Engineer: This site on a Fusarium PEBP-like protein is mostly loops, mixing greasy side chains with polar backbone. How can a nanobody cover the former while satisfying the latter?

Target: MHPDVDKALALANKDSTTKLEVVFDGKVIPSGDKVQKNAAHATPQLNLINGEPGTYIAVSLDLDAPVVSLPFLSPIMHWIHPNLESHGVGILKENTPSLVDWLAPTPPPFSGPHRYMFVVYKQPSTWDNEQWKARFAKSMGVWKRTNWHLEKFTRKAGLEDPVAASYFYV

Starting nanobody: EVKLVESGGGLVQPGGSLRLSCAASGSSLRILVMGWYRQTPGKQRDLVADILGSYMKVYGDSVKGRFTISRDNTKNTVYLQMNSLKPEDTAVYYCYGVDSGGDEYWGQGTQVTVSS

Backbone model:
């Protein structure tokens, strides 16, 4: 497992004052909950509880693909969204479109439920949105999302330790 | 050797429909991902849609809601249903595949032309 994935997952299980809420269609999904596939179809919104005002980047990963018993395609990258603005309370404001659009969970029926992890980082002042858009294809296909190296992304983008993380099962 | 053979391209009027198919043959390995890219002259190939197994699908932004990818794993065949075609959809459409060993394959391409 990738070290940055392990770090984010550990943070998601930690009892801390800063918390990440994942919201679908106005419904908050508690960390660790099981969610029906249709409930996670829409693009999520994020609420950062007790976070500092500022700009953030979110990433979401499927940790258990293709099946929980043999997850050889993991992690699969499902979402990258920069320029999420916090005023200290409320749903993070989306000042730009996502870099990589939300790929809704579709775990195969012969698998147990997959963990879909969300992690949020402070966006560094060096972030150049147009440069990052050029690095990612307008649409990223399934194969380029598999075995995705979160650590390579965080290092190249200059991201520091994660601020908050959460996950749910589908 | 793996071969990907496209069919179903052609000329169609705006608002029309076409169905592309692509069959993979010659593989001793399972084909994990199949899909479609398209290219206009002077531009890079852009993702149209791809599918992992028969369940995880990704679409390019410009085709979401109009195109549907599907796959028959028993025949190693992928299909692209293209509805509500626009002149902007005119391109060479290439079949794409990735086997379980991670090797990538491309078809020869099929021309789709949307013009009145």
């Amino acid at each position: 497992m990738h070290p940055d994935v392990d770090k984010a997952l550990a943070l998601a299980n930690k009892d801390s004052t800063t918390k990440l809420e994942v919201v679908f269609d106005g419904k908050v999904i508690p960390s660790g909950d099981k969610v029906q596939k249709n409930a996670a179809h829409a693009t999520p919104q994020l609420n950062l509880i007790n976070g500092e005002p500022g700009t953030y980047i979110a990433v979401s990963l499927d940790l258990d693909a293709p099946v929980v018993s043999l997850p050889f395609l993991s992690p699969i990258m499902h979402w990258i969204h920069p320029n999420l603005e916090s005023h200290g309370v409320g749903i993070l404001k989306e000042n730009t479109p996502s870099l990589v659009d939300w790929l809704a969970p579709t775990p195969p029926p012969f698998s147990g439920p997959h963990r879909y992890m969300f992690v949020v980082y402070k966006q560094p002042s060096t972030w150049d949105n147009e440069q990052w858009k050029a690095r990612f294809a307008k649409s990223m296909g399934v194969w380029k999302r598999t075995n995705w190296h979160l650590e390579k992304f965080t290092r190249k983008a200059g991201l520091e330790d994660p601020v908050a993380a959460s996950y749910f099962y589908v | 050797e793996v071969k990907l053979v496209e069919s179903g391209g052609g000329l169609v009027q705006p608002g029309g429909s076409l169905r592309l198919s692509c069959a993979a043959s010659g593989s001793s390995l399972r084909i994990l991902v199949m899909g479609w890219y398209r290219q206009t002259p002077g531009k890079q190939r852009d993702l149209v849609a791809d599918i992992l197994g028969s369940y995880m699908k990704v679409y390019g932004d410009s085709v979401k809601g109009r195109f549907t990818i599907s796959r028959d794993n028993t025949k190693n065949t992928v299909y692209l249903q293209m509805n509500s075609l626009k002149p902007e959809d005119t391109a060479v459409y290439y079949c794409y595949g990735v086997d379980s060993g991670g090797d990538e394959y491309w078809g020869q391409g099929t021309q789709v032309t949307v013009s009145s």

Analyst: We can compare mutations with the reference, the best design so far. All structures and binding changes here are predictions, not measurements. Numbering runs sequentially along each chain, without an antibody scheme.

Engineer: The first round pairs Asp50Tyr with Leu52Ser in the binder's CDR2. What happens?

Analyst: It is computed to be strongly unfavorable. Asp50 hydrogen-bonds to the backbone of target Val142, while Leu52 rests against target Leu73 and Val142. The variant has no reliable pose, and either loss could be responsible.

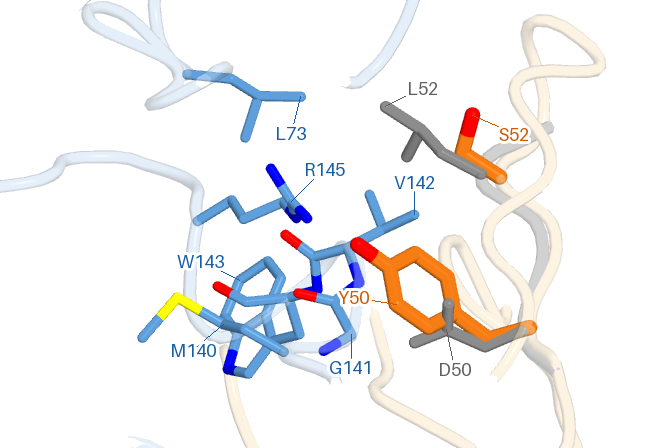
Asp50Tyr and Leu52Ser overlaid on the reference pose near target Leu73 and Val142, with old side chains gray, new ones orange and target residues blue. Here and below, any dashes link polar atoms that lie close in one sampled model; only those that persist from model to model count as bonds in the text.

Engineer: What about Val58Met in CDR2 with Gly102Leu in CDR3?

Analyst: That pair is computed to be unfavorable. Met58 trades target Val142 for Ser139, and Leu102 packs against target Trp143, which glycine only grazed. Contacts also appear elsewhere, so the penalty has no evident explanation.

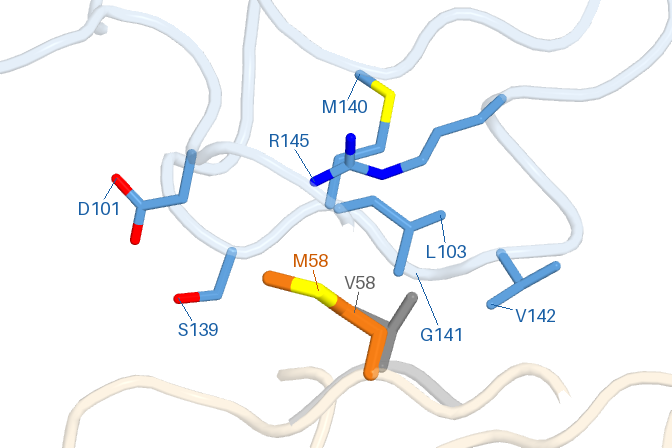
Val58Met beside target Leu103, Ser139 and Val142.

Engineer: And Tyr55His with Tyr59Trp, both in CDR2?

Analyst: The result is computed to be neutral. His55 keeps tyrosine's contact with target Pro108 and adds Thr106. Either ring at 59 only brushes target Ser139.

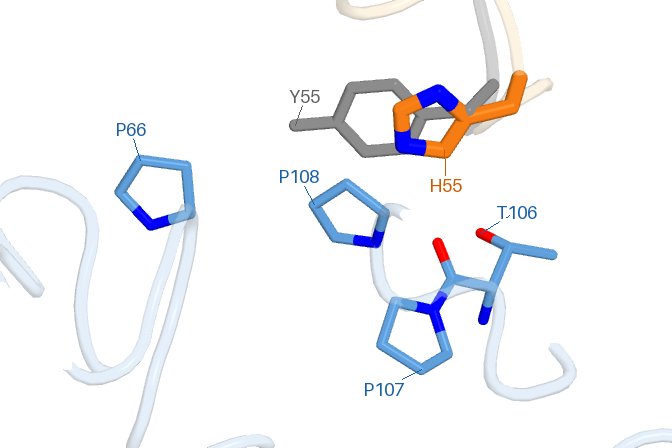
Tyr55His beside target Thr106 and Pro108.

Engineer: How does Asp50Tyr fare with CDR2's Met56His?

Analyst: It is computed to be very unfavorable. Met56 normally lies against target Ile76, Leu103 and Val142. Both that greasy side chain and Asp50's carboxylate are replaced, and no dependable pose emerges.

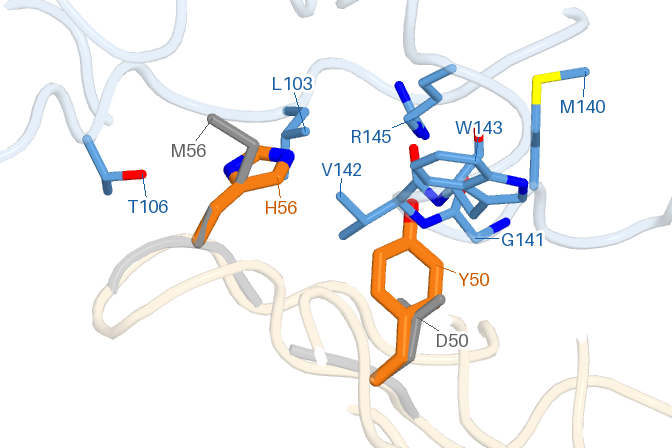
Asp50Tyr and Met56His overlaid on the reference pose near target Leu103 and Val142.

Engineer: Suppose we take Asp50Ile and Tyr59Ala.

Analyst: This is computed to be strongly unfavorable, with the pose unresolved. Tyr59 hardly meets the target, so I suspect position 50, where isoleucine's side chain cannot accept a backbone hydrogen bond.

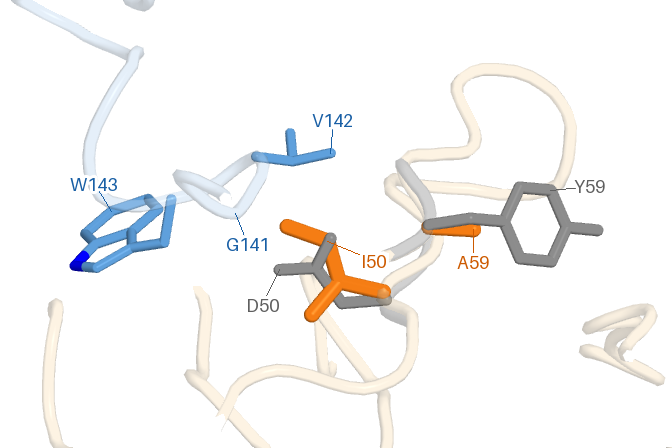
Asp50Ile and Tyr59Ala overlaid on the reference pose near target Gly141 to Trp143.

Engineer: What of Val33Tyr in CDR1 with Val58Trp?

Analyst: Together they are computed to be highly unfavorable. Tyr33 adds target Val142 to valine's Trp143 contact. Trp58 keeps target Gly141 but exchanges Leu103 and Val142 for Met140. Either ring may be too bulky.

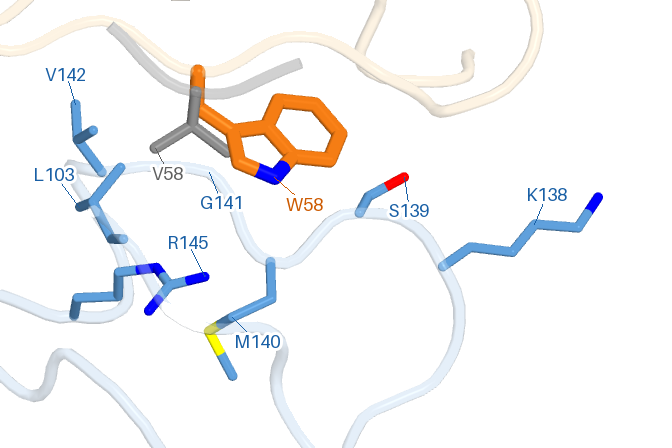
Val58Trp beside target Leu103, Met140 and Gly141.

Engineer: And Val33Ile with Tyr55Trp?

Analyst: These are computed to be favorable, and both enter the reference. Ile33 reaches target Val142 as well as Trp143. Trp55 extends from target Pro108 to Phe110, and its backbone hydrogen-bonds to Thr106. Binder Glu104 also gains a hydrogen bond to target Trp143. Fuller nonpolar coverage plausibly helps, though neither mutation is isolated.

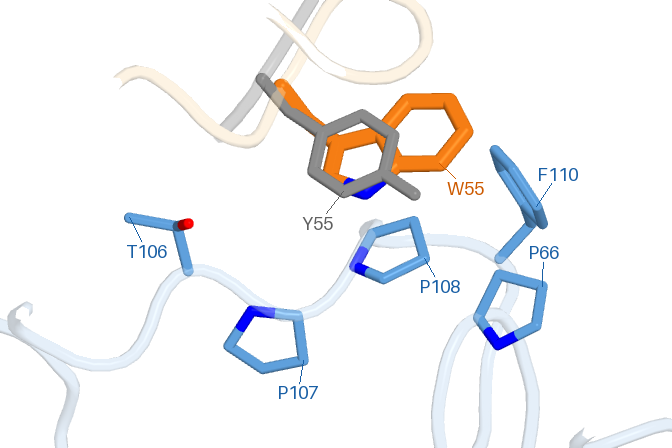
Tyr55Trp beside target Thr106, Pro108 and Phe110.

Engineer: How about Met56Gln with CDR3's Asp103Val?

Analyst: The effect is computed to be neutral, so neither is kept. Gln56 gives up target Ile76 and Val142 but hydrogen-bonds to Thr106 and the Ala104 backbone, perhaps an even trade. Binder position 103 makes no lasting contact either way.

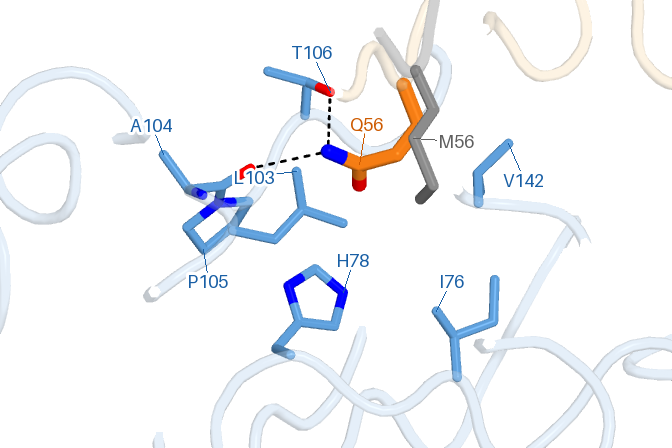
Met56Gln among target Ile76, Ala104, Thr106 and Val142.

Engineer: What do Leu32Arg in CDR1 and Tyr59Leu do?

Analyst: They are computed to be strongly unfavorable. Leu32 packs against target Phe72, whereas Arg32 shifts to Leu73. Ile33 loses target Val142 and binder Glu104 its hydrogen bond, while position 59 stays peripheral. A charge may suit this greasy patch poorly.

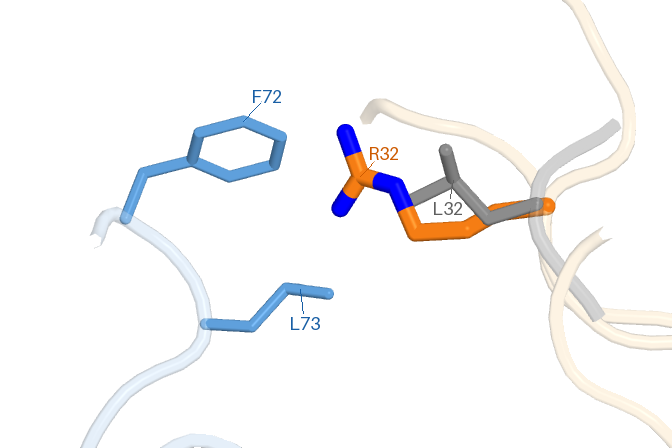
Leu32Arg beside target Phe72 and Leu73.

Engineer: And Met56Gln with Val58Ala?

Analyst: This combination is computed to be favorable and becomes the reference. Ala58 sits against target Gly141, relinquishing valine's Leu103 and Val142 contacts. Gln56 packs against those two, hydrogen-bonding to the Ala104 and Thr106 backbones and Thr106's side chain. Binder Asp50 gains a bond to target Trp143's backbone, and framework Lys64 one to Ser139. Since glutamine's earlier round was neutral, I infer that alanine may let the loop settle better.

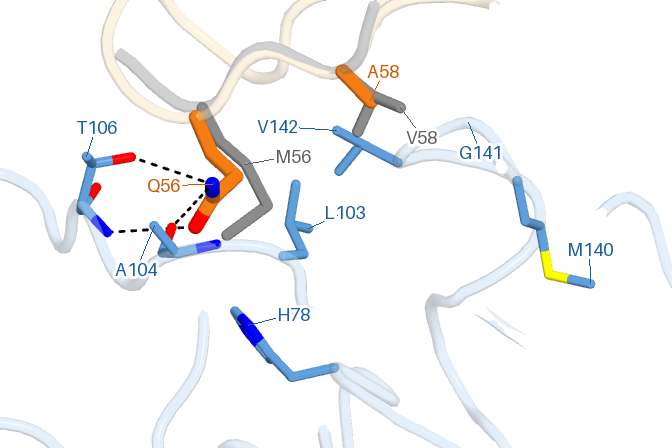
Met56Gln and Val58Ala near target Ala104, Thr106 and Gly141.

Engineer: What comes of Asp50Trp with CDR2's Lys57Val?

Analyst: The pair is computed to be very unfavorable and yields no trustworthy pose. Lys57 only skims the target, whereas Asp50 now bonds to the backbones of target Val142 and Trp143, a role an indole is unlikely to fill.

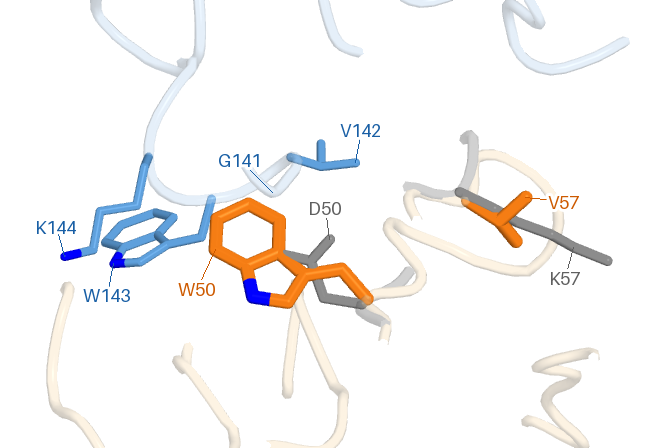
Asp50Trp and Lys57Val overlaid on the reference pose near target Val142 and Trp143.

Engineer: And Asp50Met with Ala58Val?

Analyst: That is computed to be strongly unfavorable, without a settled pose. Earlier designs accommodate Val58, which points toward position 50: methionine is flexible but a poor substitute for a carboxylate.

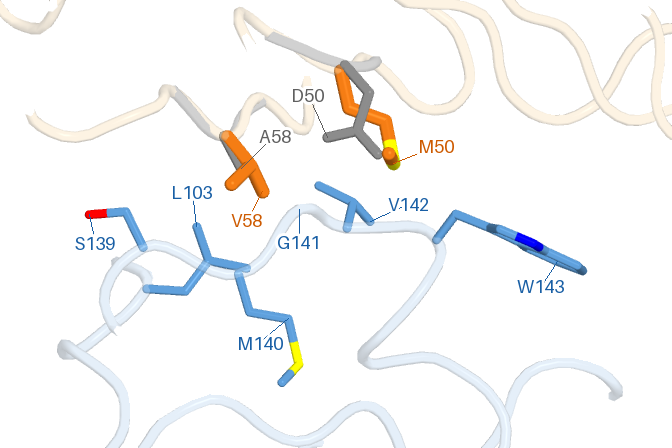
Ala58Val and Asp50Met overlaid on the reference pose near target Gly141 and Val142.

Engineer: How do Leu52Tyr and Ala58Tyr compare?

Analyst: They are computed to be highly unfavorable. Tyr52 keeps target Leu73 but swaps Val142 for Pro66. Tyr58 spreads well beyond target Gly141 and hydrogen-bonds to Asp101, yet framework Asp61 and Lys64 lose their bonds to target Ser139. The added bulk may displace more useful interactions.

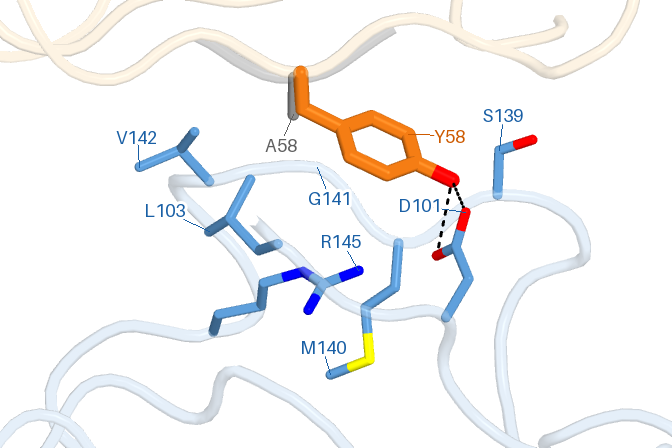
Ala58Tyr among target Asp101, Ser139 and Gly141.

Engineer: What about Asp50Tyr with Leu52Ile?

Analyst: It is computed to be strongly unfavorable, with no credible pose. Isoleucine preserves the greasy character that meets target Leu73, so losing Asp50's backbone bonds seems the likelier cause.

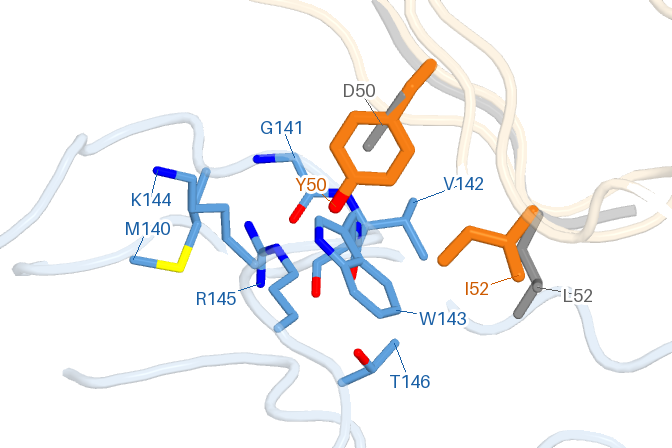
Asp50Tyr and Leu52Ile overlaid on the reference pose near target Val142 and Trp143.

Engineer: And Gly53Leu in CDR2 with Gln56Met?

Analyst: This round is computed to be unfavorable. Met56 regains target Ile76 but forfeits glutamine's hydrogen bonds, and Trp55 loses its backbone bond to target Thr106. Those losses could explain it, although Leu53, which makes no persistent contact, might also strain the loop.

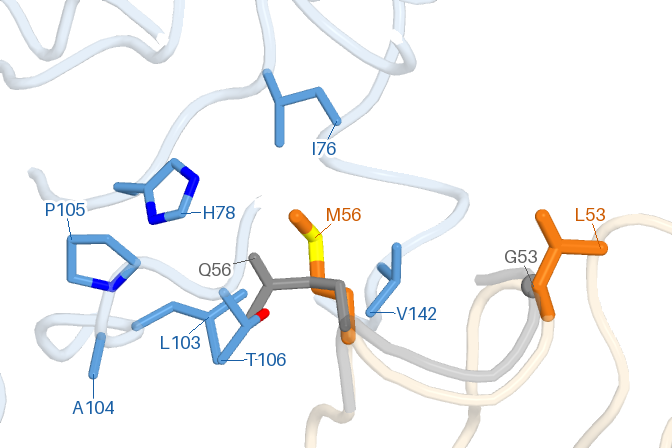
Gln56Met and Gly53Leu near target Ile76, Ala104 and Thr106.

Engineer: What happens with Asp50Arg and Leu52Met?

Analyst: They are computed to be very unfavorable, and the pose is uncertain. Methionine remains nonpolar like Leu52, but arginine reverses Asp50's charge and offers hydrogen-bond donors where the target backbone probably needs acceptors.

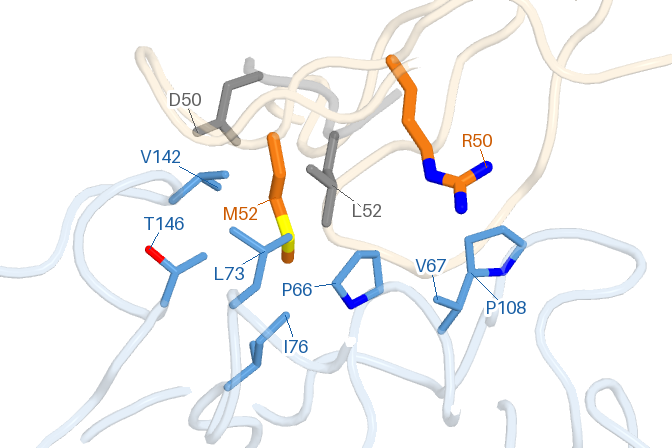
Leu52Met and Asp50Arg near target Leu73 and Val142.

Engineer: And Asp50Ile with Gln56Asn?

Analyst: The outcome is computed to be strongly unfavorable, lacking a reliable pose. Isoleucine removes the carboxylate that meets target Val142 and Trp143, and the shorter asparagine may not reach Ala104 and Thr106.

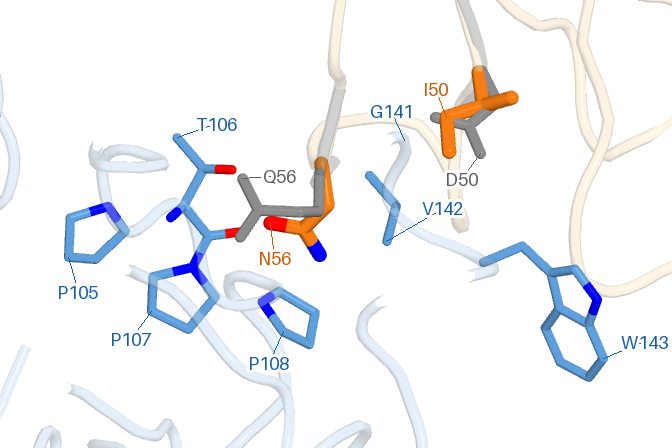
Gln56Asn and Asp50Ile overlaid on the reference pose near target Thr106 and Val142.

Engineer: Which design comes out best overall?

Analyst: The one carrying Val33Ile, Tyr55Trp, Met56Gln and Val58Ala. It is computed to be far more favorable than the start, with a confidently modelled interface.

Final nanobody: EVKLVESGGGLVQPGGSLRLSCAASGSSLRILIMGWYRQTPGKQRDLVADILGSWQKAYGDSVKGRFTISRDNTKNTVYLQMNSLKPEDTAVYYCYGVDSGGDEYWGQGTQVTVSS

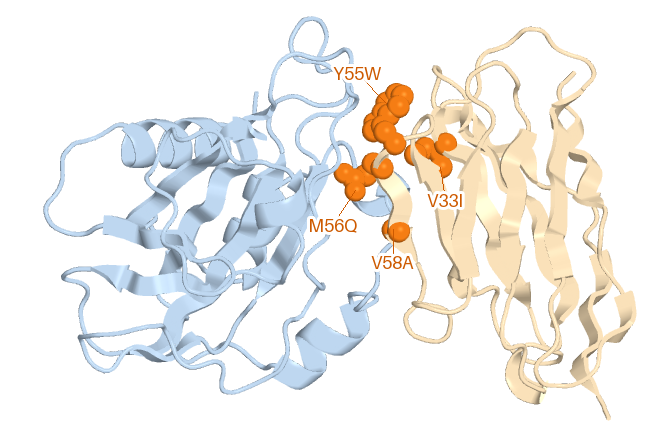
The final complex, with the target pale blue, the binder pale orange and side chains differing from the start as orange spheres.

Engineer: So what does this target want from a binder?

Analyst: The predictions favor polar partners for its loop backbone, surrounded by nonpolar packing. Asp50 bonds to target Val142 and Trp143, and Gln56 to Ala104 and Thr106, with a small Ala58 against target Gly141. Leu32 and Leu52 cover target Phe72 and Leu73; Ile33, Tyr96 and Val98 meet target Trp143; and Trp55 lies over target Pro107, Pro108 and Phe110. Framework Lys64 forms a salt bridge with target Asp101.

They disfavor replacing Asp50 above all: every variant without it lacks a reliable pose, though each also carries a second mutation. With the same caveat, they argue against bulk at 58, tyrosine at 33 and arginine at 32. Extra contacts alone do not ensure better predicted binding.